# Shaping a nanobody against an HPt domain-containing protein

The starting design is a nanobody whose three binding loops, CDR1, CDR2 and CDR3, lie against a mostly helical surface of an HPt domain-containing protein from Geoalkalibacter. Every structure and binding outcome here comes from computation rather than experiment.

Target sequence: MSSNTLPPPVDLTDLIEDLGSQKSVISSLIEQFNIDCPRYVRTLNEAICQKDGAKIEKTAHSMKSLLGIFQALQAYALAEEVEQRGRENKFEGIDALAVELNQEVERVQTYLARF

Starting nanobody: QVQLQESGGGLVQAGGSLRLSCAASGSDLIIISAGWYRQAPGKEREFVAGIILRGVTDYADSVKGRFTISRDNAKNTVYLQMNSLKPEDTAVYYCAVSTTFKGADLLFGEEGYDYWGQGTQVTVSS

Residues are numbered sequentially along each chain, without an antibody numbering scheme. In CDR1, I30 rests against target Q22. In CDR2, I52 touches target I69, L53 touches target L19, and V56 covers target S65, G68 and I69. The same loop's R54 forms salt bridges with the target's acidic patch of D14, E17 and D18, while its D58 hydrogen-bonds to target H61.

In CDR3, F101 nestles among target L29, Q32, L66 and I69, and A104 lies against target Y40 and L66. Binder D105 pairs with target R39 and hydrogen-bonds to target Y40. Each trial makes substitutions in the current lead, the best nanobody so far.

## CDR1 and its neighbouring loops

What does I30Y do in CDR1? Predicted binding is about the same, so the starting design remains the current lead. The isoleucine touches target Q22, whereas the tyrosine lies against target D18 and L19, and binder L53 loses its contact with that leucine. The gains and losses may roughly cancel.

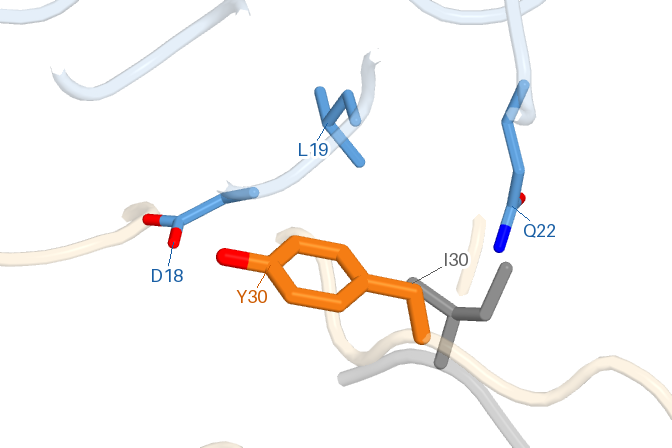
I30Y is shown near target D18, L19 and Q22, with the old side chain gray, the new one orange and target residues blue. These views use one predicted model apiece and draw its polar contacts as dashes; only those that persist from model to model count as bonds in the text.

How do I52S, V56F, F101M and G103R fare together? The variant is a far poorer predicted binder. In the current lead, I52, V56 and F101 all meet target I69, while G103 only grazes target Q32 and D36. The variant has no reliable placement on the target, so disruption of this largely hydrophobic cluster is only an inference.

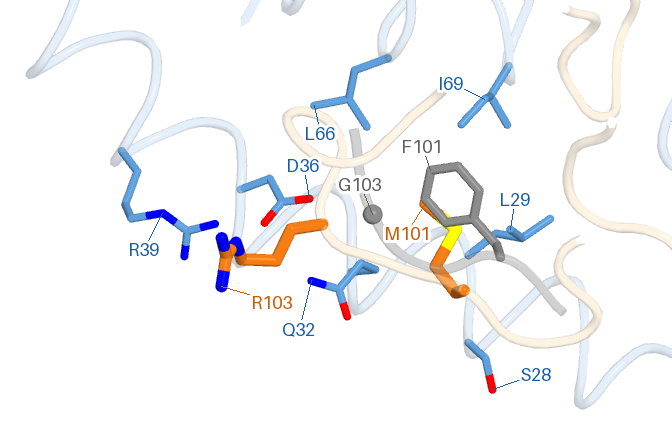
F101M and G103R are shown with target L29, Q32, D36, L66 and I69.

What follows from I30V, I32T, R54S and L107W? This design underperforms badly in silico, and its position on the target is uncertain. Serine cannot reproduce the salt bridges from R54 to the acidic patch, which makes it a plausible cause. However, the other substitutions also change residues near the target, so the blame cannot be assigned.

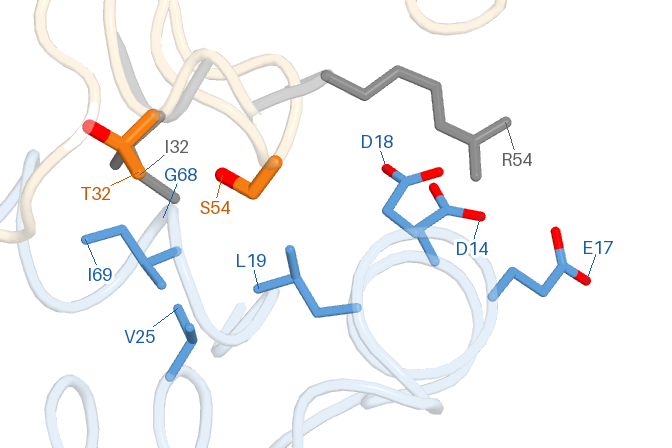
R54S and I32T are laid onto the earlier design's pose, near target D14, E17, D18, L19 and V25.

## CDR3 and the helices beneath it

What happens with A104G and G109T? The design is predicted to bind more tightly and becomes the current lead, carrying both forward. Where A104 rests on target Y40 and L66, G104 makes a backbone hydrogen bond to target D36. Glycine's flexibility may let the loop turn its backbone toward that carboxylate. Position 109 has no steady contact before or after, though the trial does not separate the two effects.

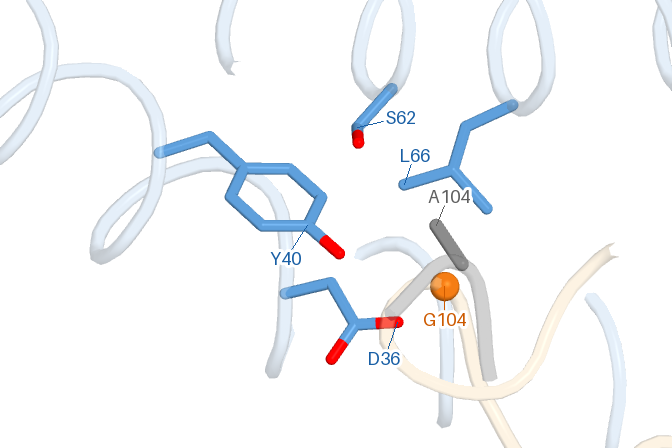
A104G is shown with target D36, Y40, S62 and L66.

How does the current lead respond to I52V and F101E? It is predicted to bind far more weakly, with no dependable pose. I52V shortens a side chain touching target I69, and F101E puts a charge where a ring meets target L29, L66 and I69. Burying a carboxylate among such nonpolar residues is usually costly, which could explain the result.

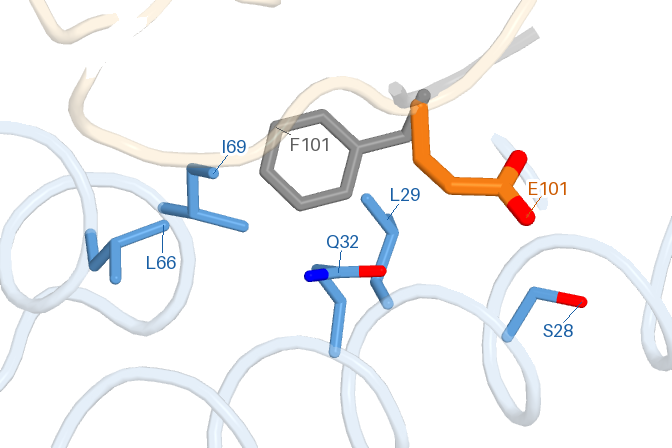
F101E is shown with target S28, L29, Q32, L66 and I69.

## CDR1 and CDR2, from the acidic patch to target H61

What comes of D28T, L29G, I30Y and G55R? The combination outperforms the current lead in silico, and all four are kept. R55 adds a salt bridge to target D14, where glycine has no steady contact. Y30 trades target Q22 for packing on target D18 and L19, and hydrogen-bonds to that aspartate. Binder positions 28 and 29 make no lasting contact in either form.

Nearby, binder L53 moves from target L19 to I69, binder D58 settles against target H61, and binder N73 loses a hydrogen bond to target D18. Since I30Y alone makes little difference in the starting design, extra positive charge beside the acidic patch is an attractive explanation, though unproven.

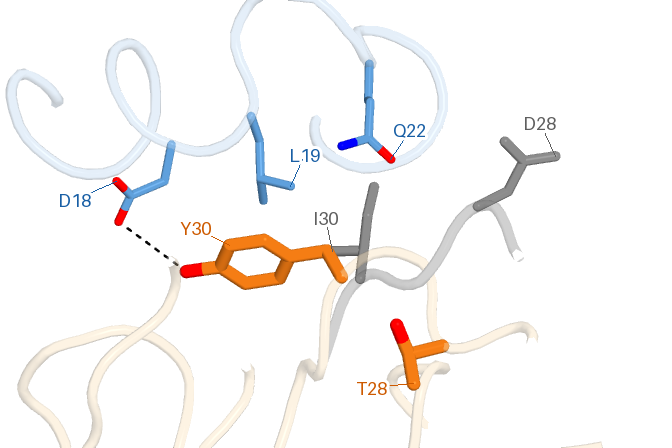
I30Y and D28T are shown with target D18, L19 and Q22.

What is the effect of D58T alone? The result is a much poorer predicted binder. Aspartate both hydrogen-bonds to target H61 and packs against it, whereas threonine hardly reaches it. With no other substitution involved, this suggests that the carboxylate's reach and hydrogen bonding matter here.

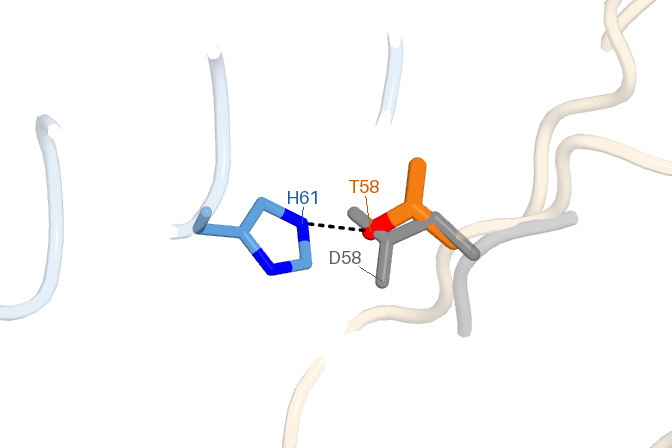
D58T is shown beside target H61.

Where does L53V leave the design? It is a better predicted binder and takes over as the current lead. Leucine touches target I69, while valine touches both L15 and I69 of the target, so the shorter, branched side chain may fit this hydrophobic spot more neatly. Binder Y30 loses its hydrogen bond to target D18, which suggests that bond is dispensable.

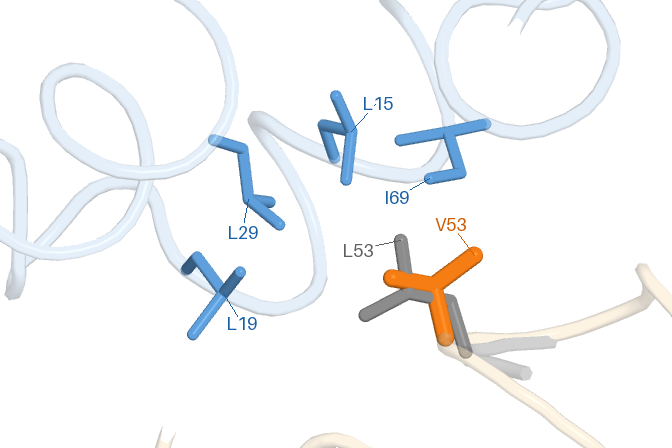
L53V is shown with target L15, L19, L29 and I69.

How do R55H, D58L, G103P and L107F play out? Together they are predicted to make the nanobody bind much more weakly. H55 replaces the salt bridge with hydrogen bonds and packing at target D14 and Q71, and L58 touches target H61 without hydrogen-bonding to it. P103 stays peripheral. F107 gains contact with target S65 and I69, but binder V53 loses target L15 and binder V56 loses target I69. The new contacts apparently fail to repay these losses.

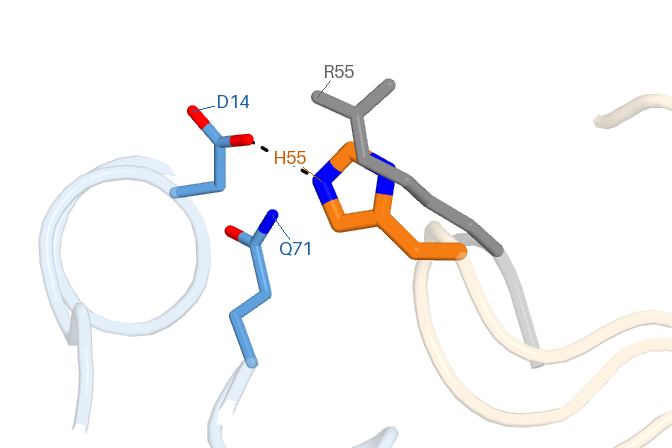
R55H is shown with target D14 and Q71.

What about R54H by itself? It underperforms by a wide margin in silico. Arginine forms salt bridges with target D14, E17 and D18, while the shorter, mostly neutral histidine merely rests against D18. Binder V53 and F101 also lose target I69, although binder Y30 and R55 pick up target Q22 and Q71, respectively. The acidic patch seems to need a long, positive side chain here.

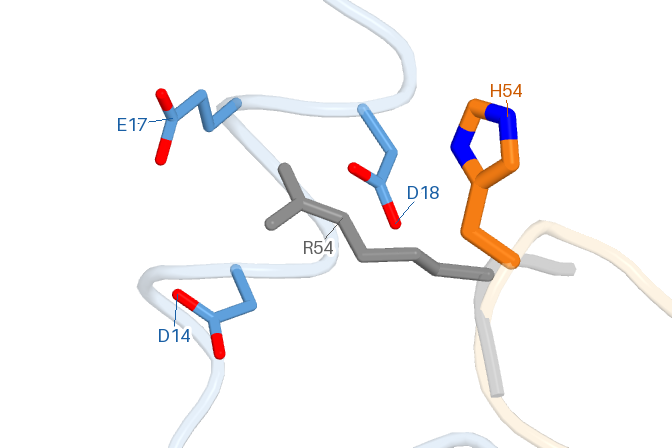
R54H is shown with target D14, E17 and D18.

## Across the hydrophobic centre and its rim

What do T100Y, F101Y, K102I and G104A do to the design? They yield a far poorer predicted binder. The pose shifts, with Y100 now touching target V25 and L29 and hydrogen-bonding to target S28, while Y101 has no steady contact. I102 remains marginal, and A104 lacks the backbone hydrogen bonds that the current lead's G104 makes to target D36 and Y40. Binder Y30 and N73 gain hydrogen bonds to target D18, but losing the CDR3 anchors probably outweighs them.

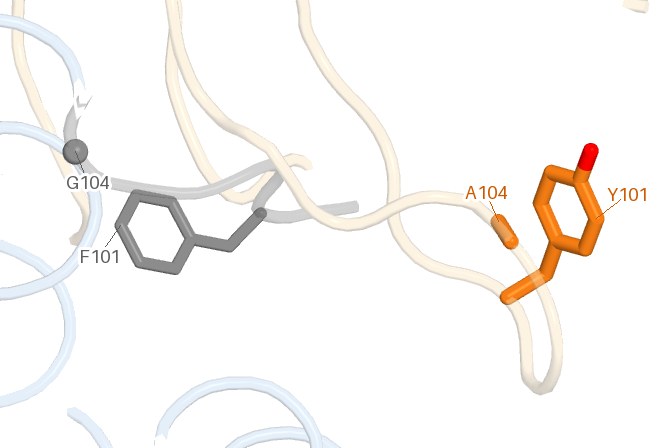
F101Y and G104A are shown with the old binder laid onto the new pose and no target residue close enough to draw.

How does the pair R55N and K102S compare? The variant is predicted to bind more weakly. Asparagine gives up the salt bridge to target D14, while position 102 only brushes target Q32 in either form. The lost bridge is the likelier cause, although both substitutions remove a positive charge.

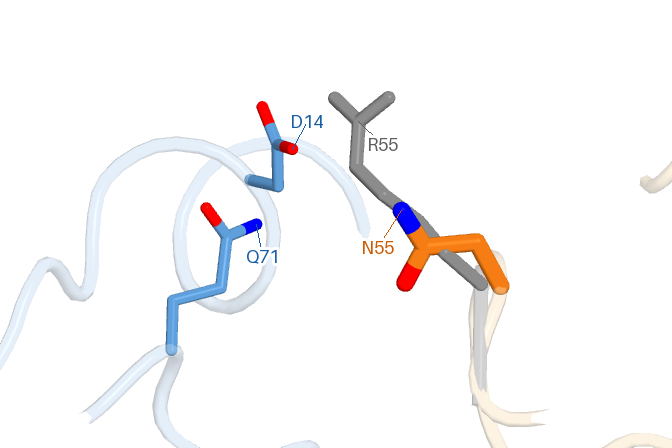
R55N is shown with target D14 and Q71.

What results from I32Y, F101L, D105N and F108L? The design heavily underperforms the current lead in silico. L101 touches target S28 and Q32, abandoning the phenylalanine's nonpolar partners. N105 loses the salt bridge to target R39 and the hydrogen bonds to target Y40. Binder Y32 keeps target L29 but loses V25, and position 108 gives up a faint contact. CDR2 contacts change too, with R54 releasing target D14, so several losses may contribute.

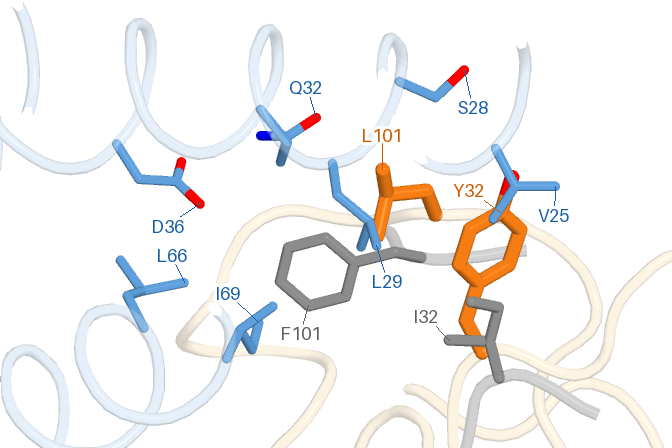
F101L and I32Y are shown with target V25, S28, L29, Q32, L66 and I69.

And if the substitutions are Y30L, R55P, G103F and L107V? The nanobody is predicted to bind far more weakly and cannot be placed with confidence. It loses the ring that lies on target D18 and L19 and the charge that pairs with target D14. Proline at 55 or bulk at 103 might also distort a loop, but there are no trustworthy new contacts to settle the matter.

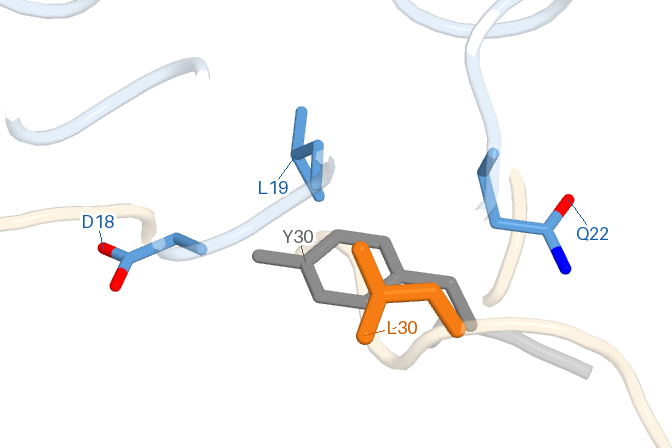
Y30L is shown with target D18, L19 and Q22.

What does V56R change? It makes a much poorer predicted binder. Valine fits against target S65, G68 and I69, whereas arginine keeps only G68 of these and reaches toward target Y76. Binder V53 also loses target I69, and added contacts elsewhere with target D18 and Y40 do not rescue the design. The surface around target G68 seems to suit a compact, nonpolar partner.

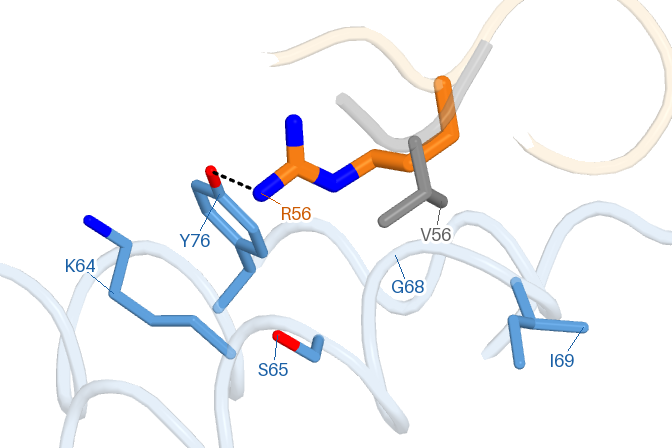
V56R is shown with target K64, S65, G68, I69 and Y76.

## Binder position 30 and its surroundings

How do G29L, Y30I, R55G and K102Y perform? The variant underperforms sharply in silico. Three substitutions restore starting residues: I30 returns to target Q22, G55 loses the bridge to target D14, and binder L29 has no steady contact. Y102 only skims target Q32, and binder R54 and N73 gain contacts with target D18. The result is consistent with Y30 and R55 being useful, without isolating either.

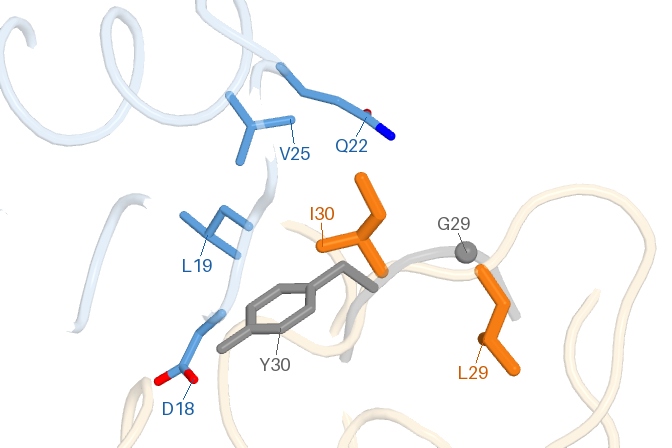
Y30I and G29L are shown with target D18, L19, Q22 and V25.

What happens when Y30L accompanies I52T? This variant is predicted to bind much more weakly, and no reliable pose emerges. Leucine replaces the ring on target D18 and L19, and threonine puts a smaller, polar side chain where isoleucine meets target I69. Either or both could be responsible.

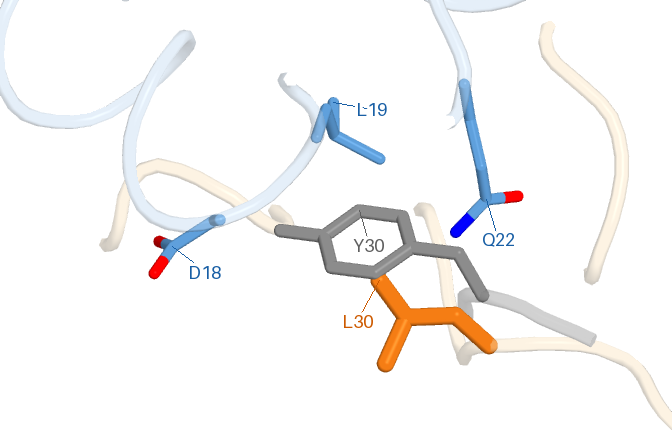
Y30L is laid onto the earlier design's pose, beside target D18, L19 and Q22.

## The whole interface

The best design is the one produced by the L53V trial, a far better predicted binder than the start. It carries D28T, L29G, I30Y, L53V, G55R, A104G and G109T, and its interface is modelled with confidence.

Final nanobody: QVQLQESGGGLVQAGGSLRLSCAASGSTGYIISAGWYRQAPGKEREFVAGIIVRRVTDYADSVKGRFTISRDNAKNTVYLQMNSLKPEDTAVYYCAVSTTFKGGDLLFTEEGYDYWGQGTQVTVSS

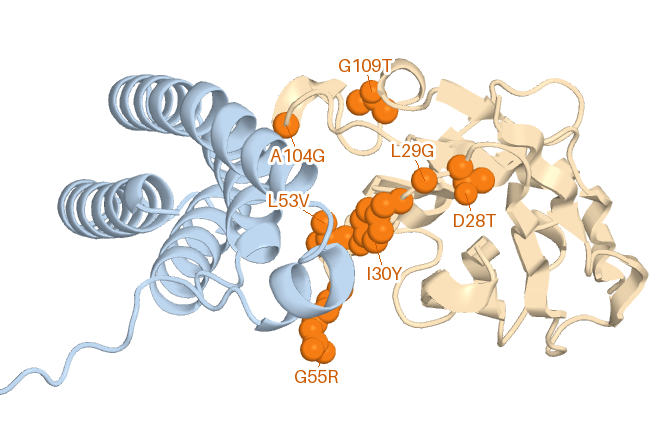
The whole final complex is shown with the target pale blue, the binder pale orange and the side chains that differ from the start as orange spheres.

The predictions favor long, positive side chains at the acidic patch, with binder R54 reaching target D14, E17 and D18, and binder R55 also pairing with D14. Around target I69, they favor compact hydrophobic residues at binder I52, V53 and V56, together with the ring of binder F101. In CDR1, Y30 covers target D18 and L19, and I32 meets target V25 and L29.

They also favor specific polar partners: binder D58 for target H61, binder D105 for target R39 and Y40, and a glycine at binder 104 whose backbone bonds to target D36 and Y40.

Single substitutions give the clearest predicted preferences: choose valine over leucine at 53, and avoid histidine at 54, arginine at 56 and threonine at 58. Combined trials argue more tentatively against replacing binder I52, F101 or D105, or removing the positive charge at 55.